Researcher: How does a small protein grip a site that combines a strand's polar backbone with greasy side chains and a neighbouring helix? The target is Late endosomal/lysosomal adaptor and MAPK and MTOR activator 4, from Aphidomorpha.

Target sequence: MERIPEQMGYLILTMDGAVMSSGGDLENNETIADIISKTISSTKCLFMPEEQFQTMSIVYQNYHYSICVSNKKIHISKIKHDPNSLLENHDDSRGHADTS

Starting minibinder: QIITIEVDFDRFRSESQLDGLEYEGIPENAEKRLFLYQISPRIWELWMKVRDLNTGETKEYLILRAELPN

The predicted pose of the binder on its target:
Amino acid sequence: MERIPEQMGYLILTMDGAVMSSGGDLENNETIADIISKTISSTKCLFMPEEQFQTMSIVYQNYHYSICVSNKKIHISKIKHDPNSLLENHDDSRGHADTS
Amino acid sequence: QIITIEVDFDRFRSESQLDGLEYEGIPENAEKRLFLYQISPRIWELWMKVRDLNTGETKEYLILRAELPN
């Protein structure tokens, strides 16, 4: 199950946060790896003191990181947000003239 | 059961290093508050609510979503 739409990059980290594999926008990006590792640690302190998460998303304006912990590895995908296109000419203002 | 908890913004920011969040359009004179919601038994969401102190307008940003094991 590896189809991730508009994946911009990826990281695979050890549980200690070291980069095992990387690609795309995230190739060899140790800064993002460090940020995500510290976010995971902070989440354990704030959100789920008794539970481990299965997946996590860190959301930015135009993309998000999808994070999954599996088999003692942290899998990170950077995924572009697909804005839902709305038809901009949805309204036609000429339709409400009524002279009856 | 839905749970809403306000999170200390400065503590979360310093512990997570999320200072580098790329949110455009956040006003310079703004009140920022973080709220943790348990949306369902297995889903937690962290939202930032931003109030522009000059205009009174508010915006909400989903910061983080965590899903517990099935």
């Amino acid at each position: 199950m590896e189809r991730i739409p508009e994946q911009m990059g990826y990281l695979i980290l050890t549980m200690d946060g070291a980069v095992m594999s990387s690609g795309g926008d995230l190739e060899n990006n140790e800064t993002i790896a460090d940020i995500i590792s510290k976010t995971i640690s902070s989440t354990k302190c704030l959100f789920m003191p008794e539970e481990q998460f299965q997946t996590m998303s860190i959301v930015y304006q135009n993309y998000h990181y999808s994070i999954c912990v599996s088999n003692k590895k942290i899998h990170i995908s950077k995924i572009k947000h697909d804005p839902n296109s709305l038809l901009e000419n949805h309204d036609d203002s000429r339709g409400h003239a009524d002279t009856s | 059961q839905i749970i809403t908890i306000e999170v200390d913004f400065d503590r979360f920011r310093s512990e997570s290093q999320l200072d580098g969040l790329e949110y455009e359009g956040i006003p310079e004179n703004a009140e920022k508050r973080l709220f943790l919601y348990q949306i369902s038994p297995r889903i937690w969401e962290l939202w930032m609510k931003v109030r522009d102190l000059n205009t009174g307008e508010t915006k909400e940003y989903l910061i983080l979503r965590a899903e517990l094991p099935n």

Modeller: It must satisfy backbone hydrogen bonds while fitting the side chains around them. All structures and binding changes here are computed, not measured. Each round edits the incumbent, the best binder so far.

Researcher: Take R11P and R65E. Binder Arg11, in the helix, has no lasting contact; Arg65, in the fourth strand, pairs backbones with target Ser57. What is the expected affinity change?

Modeller: A large decrease, with no reliable bound arrangement. Proline may disrupt the helix, or the charge reversal may be unfavorable.

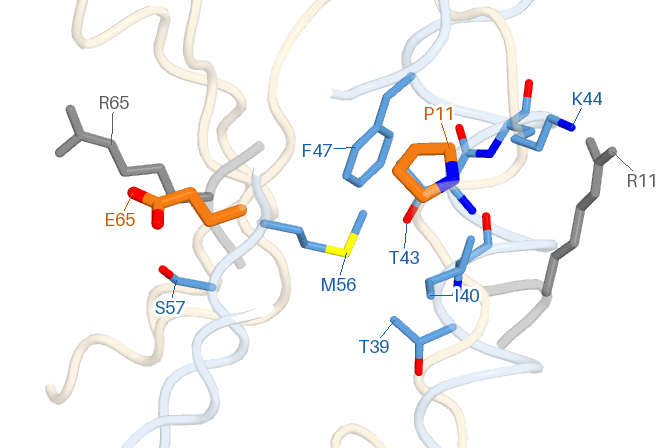
R65E and R11P overlaid near target Thr43 and Ser57, with old side chains gray, new ones orange and target residues blue. Here and below, any dashes link polar atoms that lie close in one sampled model; the text counts only contacts that most of the models share.

Researcher: Helix residue Ser16 rests against target Thr39, and strand residue Leu64 against target Met56. Is S16A with L64S positive, negative or null for predicted affinity?

Modeller: Strongly negative, most likely. The binder cannot be confidently placed. Serine at 64 plausibly offers too little hydrophobic bulk, though either edit could contribute.

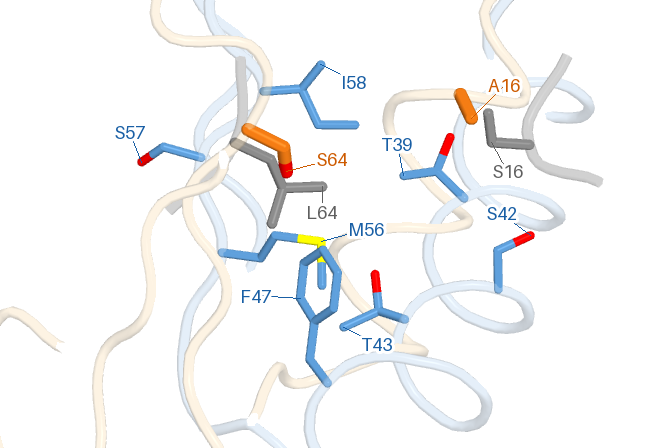
L64S and S16A overlaid near target Thr39 and Met56.

Researcher: With E15V and E22G, helix residue Glu15 starts out grazing target Lys38 and Ser42, while loop residue Glu22 has no stable partner. Is this a stronger binder?

Modeller: Yes, it is predicted stronger and becomes the incumbent. The binder shifts: Val15 meets target Thr39 and makes a backbone hydrogen bond to target Tyr60, while Gly22 brushes target Gln61. Either the new packing or a more flexible loop could help.

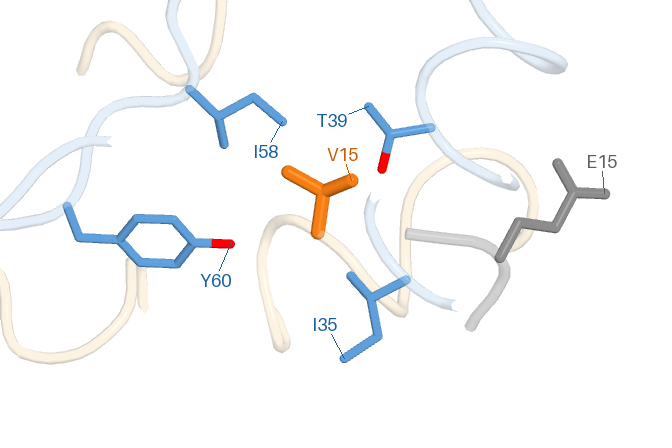
E15V near target Thr39 and Tyr60, with the old binder overlaid.

Researcher: Trp44 and Ala66, on the binder's third and fourth strands, both touch target Phe47. Is W44K with A66F an improvement or a regression?

Modeller: A predicted improvement, and both edits carry forward. In a shifted pose, Phe66 nestles among target Thr43, Leu46, Phe47, Phe53 and Met56. Lys44 keeps the contact with target Phe47 and forms a salt bridge with target Glu51. Filling a hydrophobic hollow and pairing charges may both contribute.

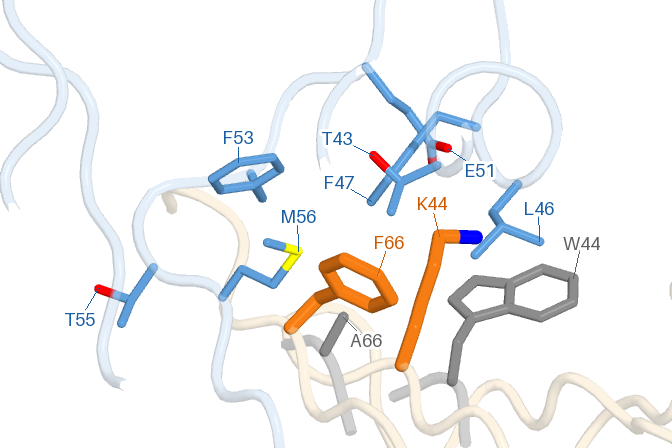
A66F and W44K beside target Phe47, Glu51 and Phe53.

Researcher: Consider S14D, R65L and F66M. Ser14 sits free on the helix, Arg65 pairs with target Ser57, and Phe66 fills that hollow. What affinity change is expected?

Modeller: None to speak of, so the incumbent stays. Asp14 grazes target Lys38, Leu65 keeps the backbone bond, and Met66 touches target Leu46, Phe47 and Met56. Flexible, greasy methionine may substitute adequately, or new hydrogen bonds elsewhere may compensate.

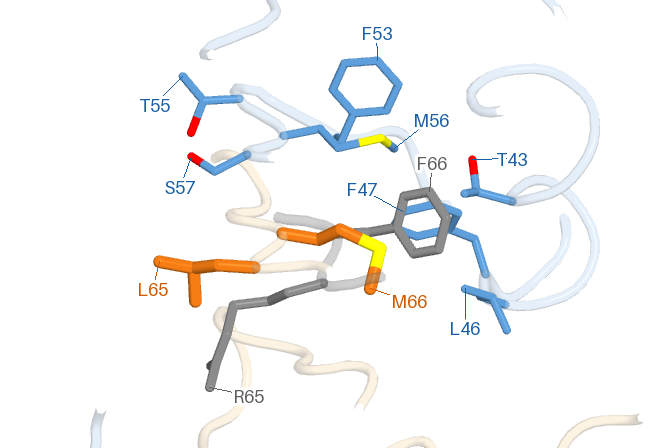
F66M and R65L near target Phe47, Met56 and Ser57.

Researcher: Val15 now only skims target Thr39; strand residues Ile39 and Lys49 of the binder lack steady contacts. How do you rate V15E, I39M and K49R for predicted affinity?

Modeller: Positive, most likely, making this the incumbent. Restored Glu15 grazes target Lys38 and Ser42, while binder Met39 and Arg49 remain unengaged. The pose shifts, bringing Ser16 against target Thr39 and giving Glu24 a backbone hydrogen bond to target Gln61, but Phe12 loses packing. These contacts don't clearly explain the gain.

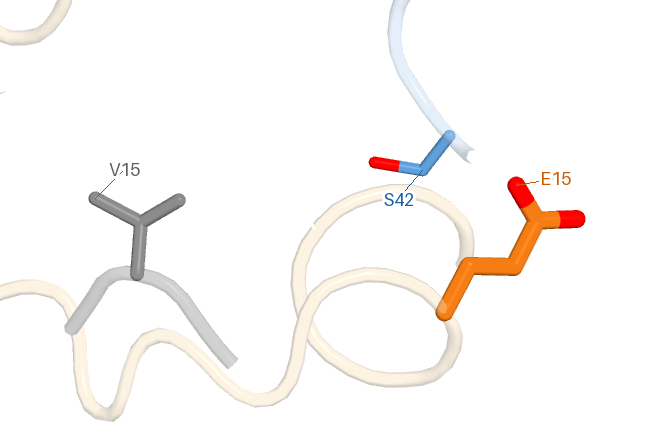
V15E near target Ser42, with the old binder overlaid.

Researcher: On the binder's strands, Leu36 touches target Leu46, Leu62 touches target Val59, and Phe66 occupies the hollow. Do L36I, L62F and F66Y give a stronger binder?

Modeller: No, it is predicted far weaker, with no dependable docking. Burying tyrosine's hydroxyl may be costly, although the other shape changes could also interfere.

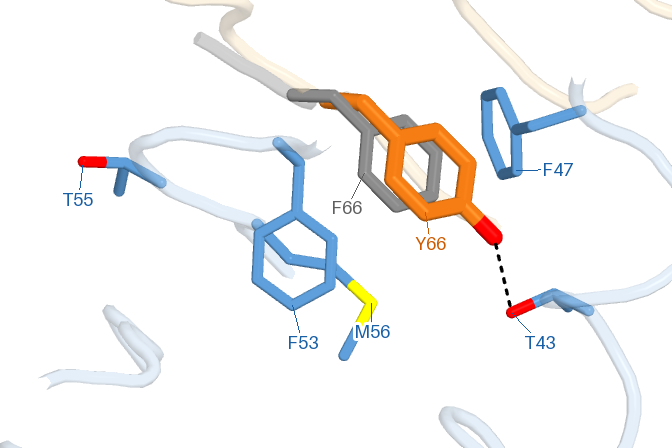
F66Y among target Thr43, Phe47, Phe53 and Met56.

Researcher: Glu15 skims target Lys38 and Ser42. Gly22 pairs backbones with target Gln61, and strand residue Glu67 with target Gln54 and Thr55. Are E15Q, G22L and E67Y an improvement or a regression?

Modeller: A predicted regression. Those contacts persist and Leu22 reaches target Tyr60, but Tyr23 loses target Val59, and Leu68 trades target Glu51 for Phe53. Replacing glycine might strain the loop; the cause is unclear.

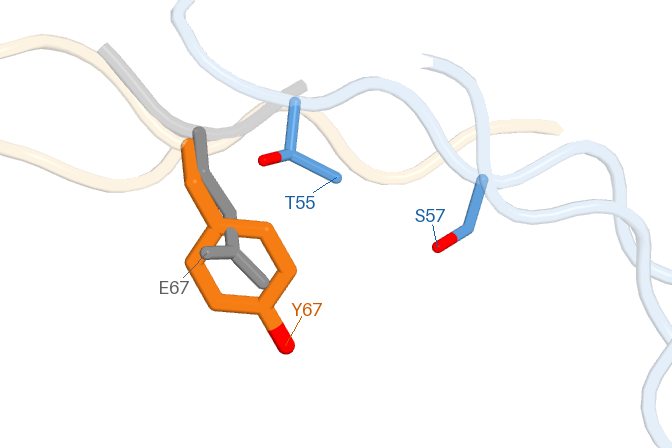
E67Y beside target Thr55 and Ser57.

Researcher: What affinity change is expected from G22L with L64R? Gly22 bonds to target Gln61, and Leu64 now lies against target Thr39 and Ile58.

Modeller: A large decrease, leaving no trustworthy pose. Arginine probably brings charge where hydrophobic packing is needed, consistent with the serine variant, though Leu22 may add to the cost.

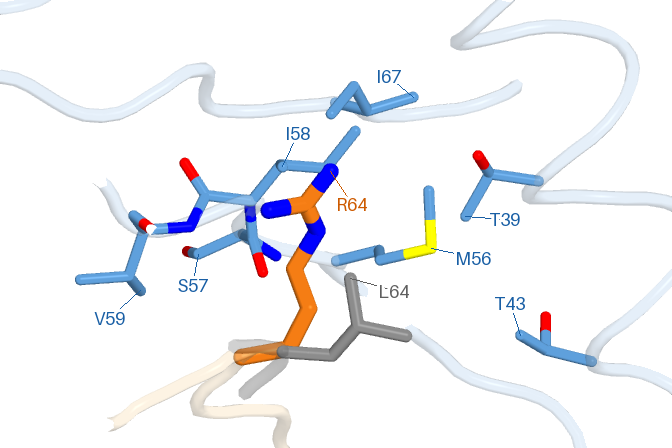
L64R overlaid near target Thr39, Met56 and Ile58.

Researcher: Rate I2E, F12W and L62M for predicted affinity. Loop residue Ile2 has no regular partner, helix residue Phe12 brushes target Ser42 and Thr43, and Leu62 touches target Val59.

Modeller: Negative, most likely. Glu2 stays unengaged, Trp12 grazes only target Ser42, and Met62 adds target Leu86. Leu64 loses target Thr39, which may matter more than that addition.

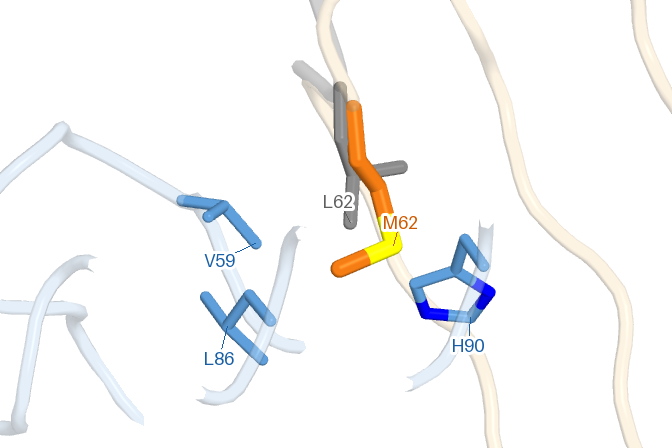
L62M near target Val59, Leu86 and His90.

Researcher: Strand residue Ile63 pairs backbones with target Val59, and Phe66 contacts target Thr43, Phe47, Phe53 and Met56. Does I63M with F66L bind more strongly?

Modeller: No, it is modelled as weaker. Met63 keeps the backbone bond, but Leu66 reaches only target Phe47 and Met56, and Leu64 loses target Thr39. Leucine probably fills the hollow less well.

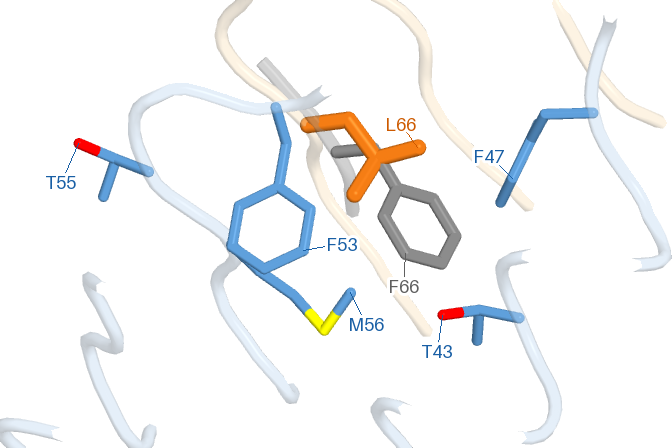
F66L among target Phe47, Phe53 and Met56.

Researcher: Binder Met39 is unengaged, Leu62 touches target Val59, and Glu67 pairs with target Gln54 and Thr55. Are M39E, L62G and E67D an improvement or a regression?

Modeller: A large predicted regression. The binder moves, and none of the new residues holds a contact. Glycine and aspartate are poor strand formers, so the pairing strand may fray.

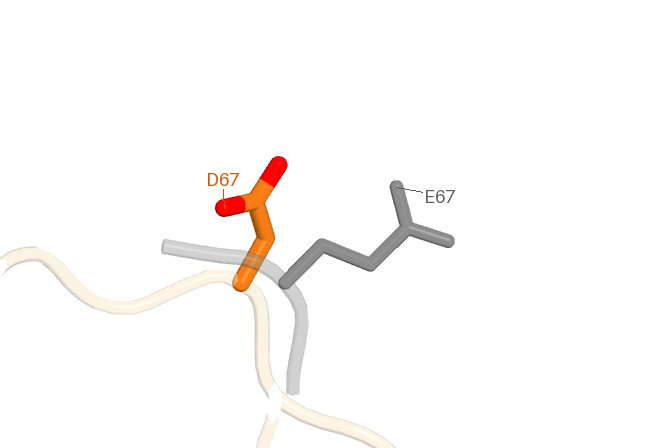
E67D with the old binder overlaid and no target residue close enough to draw.

Researcher: Loop residue Glu24 bonds to target Gln61, Lys44 meets target Phe47 and Glu51, and Arg65 pairs with target Ser57. What affinity change is expected for E24S, K44N and R65V?

Modeller: A large decrease, and the binder's placement becomes uncertain. Asparagine cannot form lysine's salt bridge, which is one possible cause.

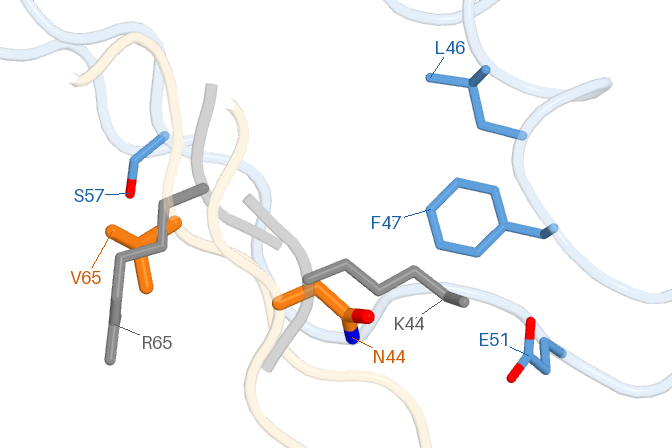
K44N and R65V overlaid near target Phe47, Glu51 and Ser57.

Researcher: Glu15 lightly touches target Lys38 and Ser42, and Phe66 sits in the hollow. Is E15Q with F66W positive, negative or null for predicted affinity?

Modeller: Null, most likely, so the incumbent stays. Both new residues keep their predecessors' partners, suggesting that the hollow accepts a larger aromatic ring without obvious benefit.

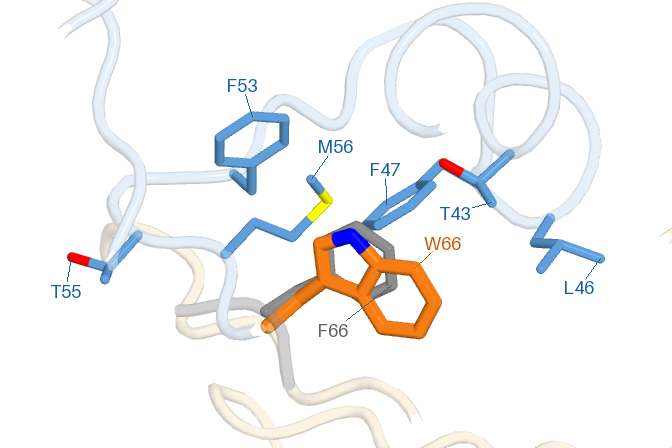
F66W among target Thr43, Phe47, Phe53 and Met56.

Researcher: Loop residue Leu18 leans on target Ile58, while Phe66 has its usual partners. Is the variant with L18Y and F66Y a stronger binder?

Modeller: No, it is predicted much weaker. The pose shifts, Tyr18 disengages, and Tyr66 retains only target Phe47 and Met56. Both Tyr66 variants fare badly, which suggests an unwelcome hydroxyl, but neither isolates it.

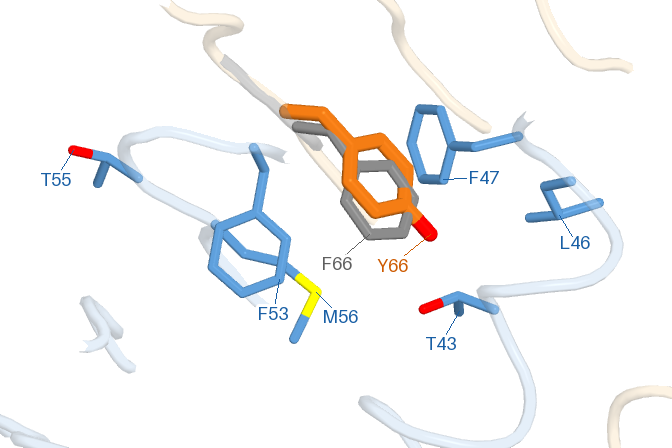
F66Y near target Phe47, Phe53 and Met56.

Researcher: In the binder's loops, Gln17 skims target Asp34, Ile35 and Lys38, and Leu68 rests on target Phe47 and Glu51. Is Q17T with L68H an improvement or a regression?

Modeller: A predicted regression. Thr17 grazes target Ile35 and Lys38. His68 touches target Phe47 and Phe53 and hydrogen-bonds to the backbone of target Gln52. That bond may not repay the cost of putting a polar ring on a greasy surface.

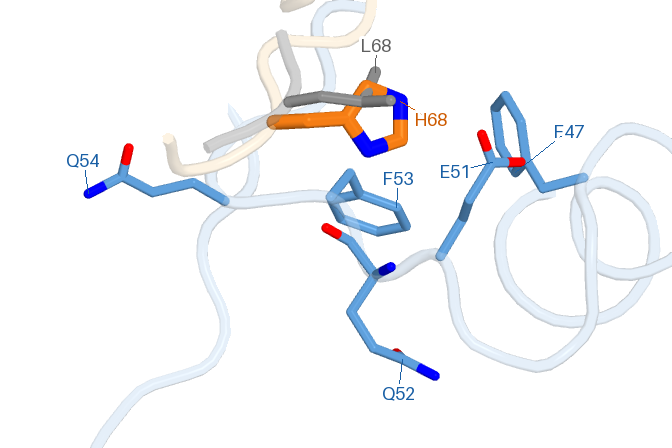
L68H near target Phe47, Gln52 and Phe53.

Researcher: Glu15 brushes target Lys38 and Ser42, and loop residue Tyr23 spans target Val59, Tyr60 and Gln61. What affinity change is expected for E15F with Y23M?

Modeller: A decrease. Phe15 finds no steady partner and Met23 just reaches target Tyr60. Ser16 loses its packing and Glu24 its hydrogen bond. Tyrosine's ring may help seat this loop.

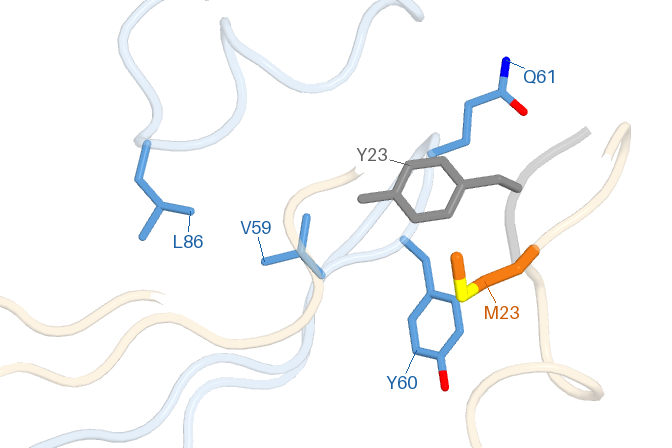
Y23M beside target Val59, Tyr60 and Gln61.

Researcher: Which design ranks best overall?

Modeller: The incumbent from round six, which is predicted to bind far better than the start, with a confidently modelled interface. It carries E22G, I39M, W44K, K49R and A66F.

Its sequence: QIITIEVDFDRFRSESQLDGLGYEGIPENAEKRLFLYQMSPRIKELWMRVRDLNTGETKEYLILRFELPN

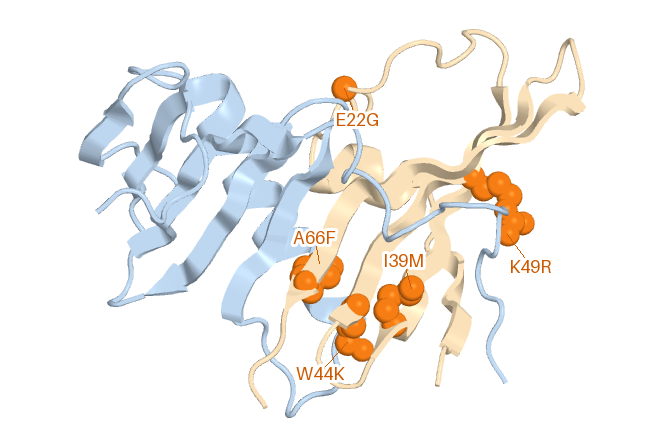
The final complex, with the target pale blue, the binder pale orange and side chains that differ from the start as orange spheres.

Researcher: What does this target want from a binder?

Modeller: Every round combines edits, so individual preferences are inferences. The predictions favor an intact strand whose positions 63, 65 and 67 pair backbones with target Val59, Ser57, Thr55 and Gln54. Hydrophobic side chains alternate with them: leucines at binder positions 62, 64 and 68, and phenylalanine at 66, where tryptophan or methionine appears tolerable.

At the flanks, they favor binder Lys44 beside target Glu51, Leu18 against target Ile58, and a loop with Gly22 and aromatic Tyr23 by target Gln61. They disfavor polar or charged residues at 64, tyrosine or leucine at 66, histidine at 68, and residues likely to disrupt the binder's helix or pairing strand.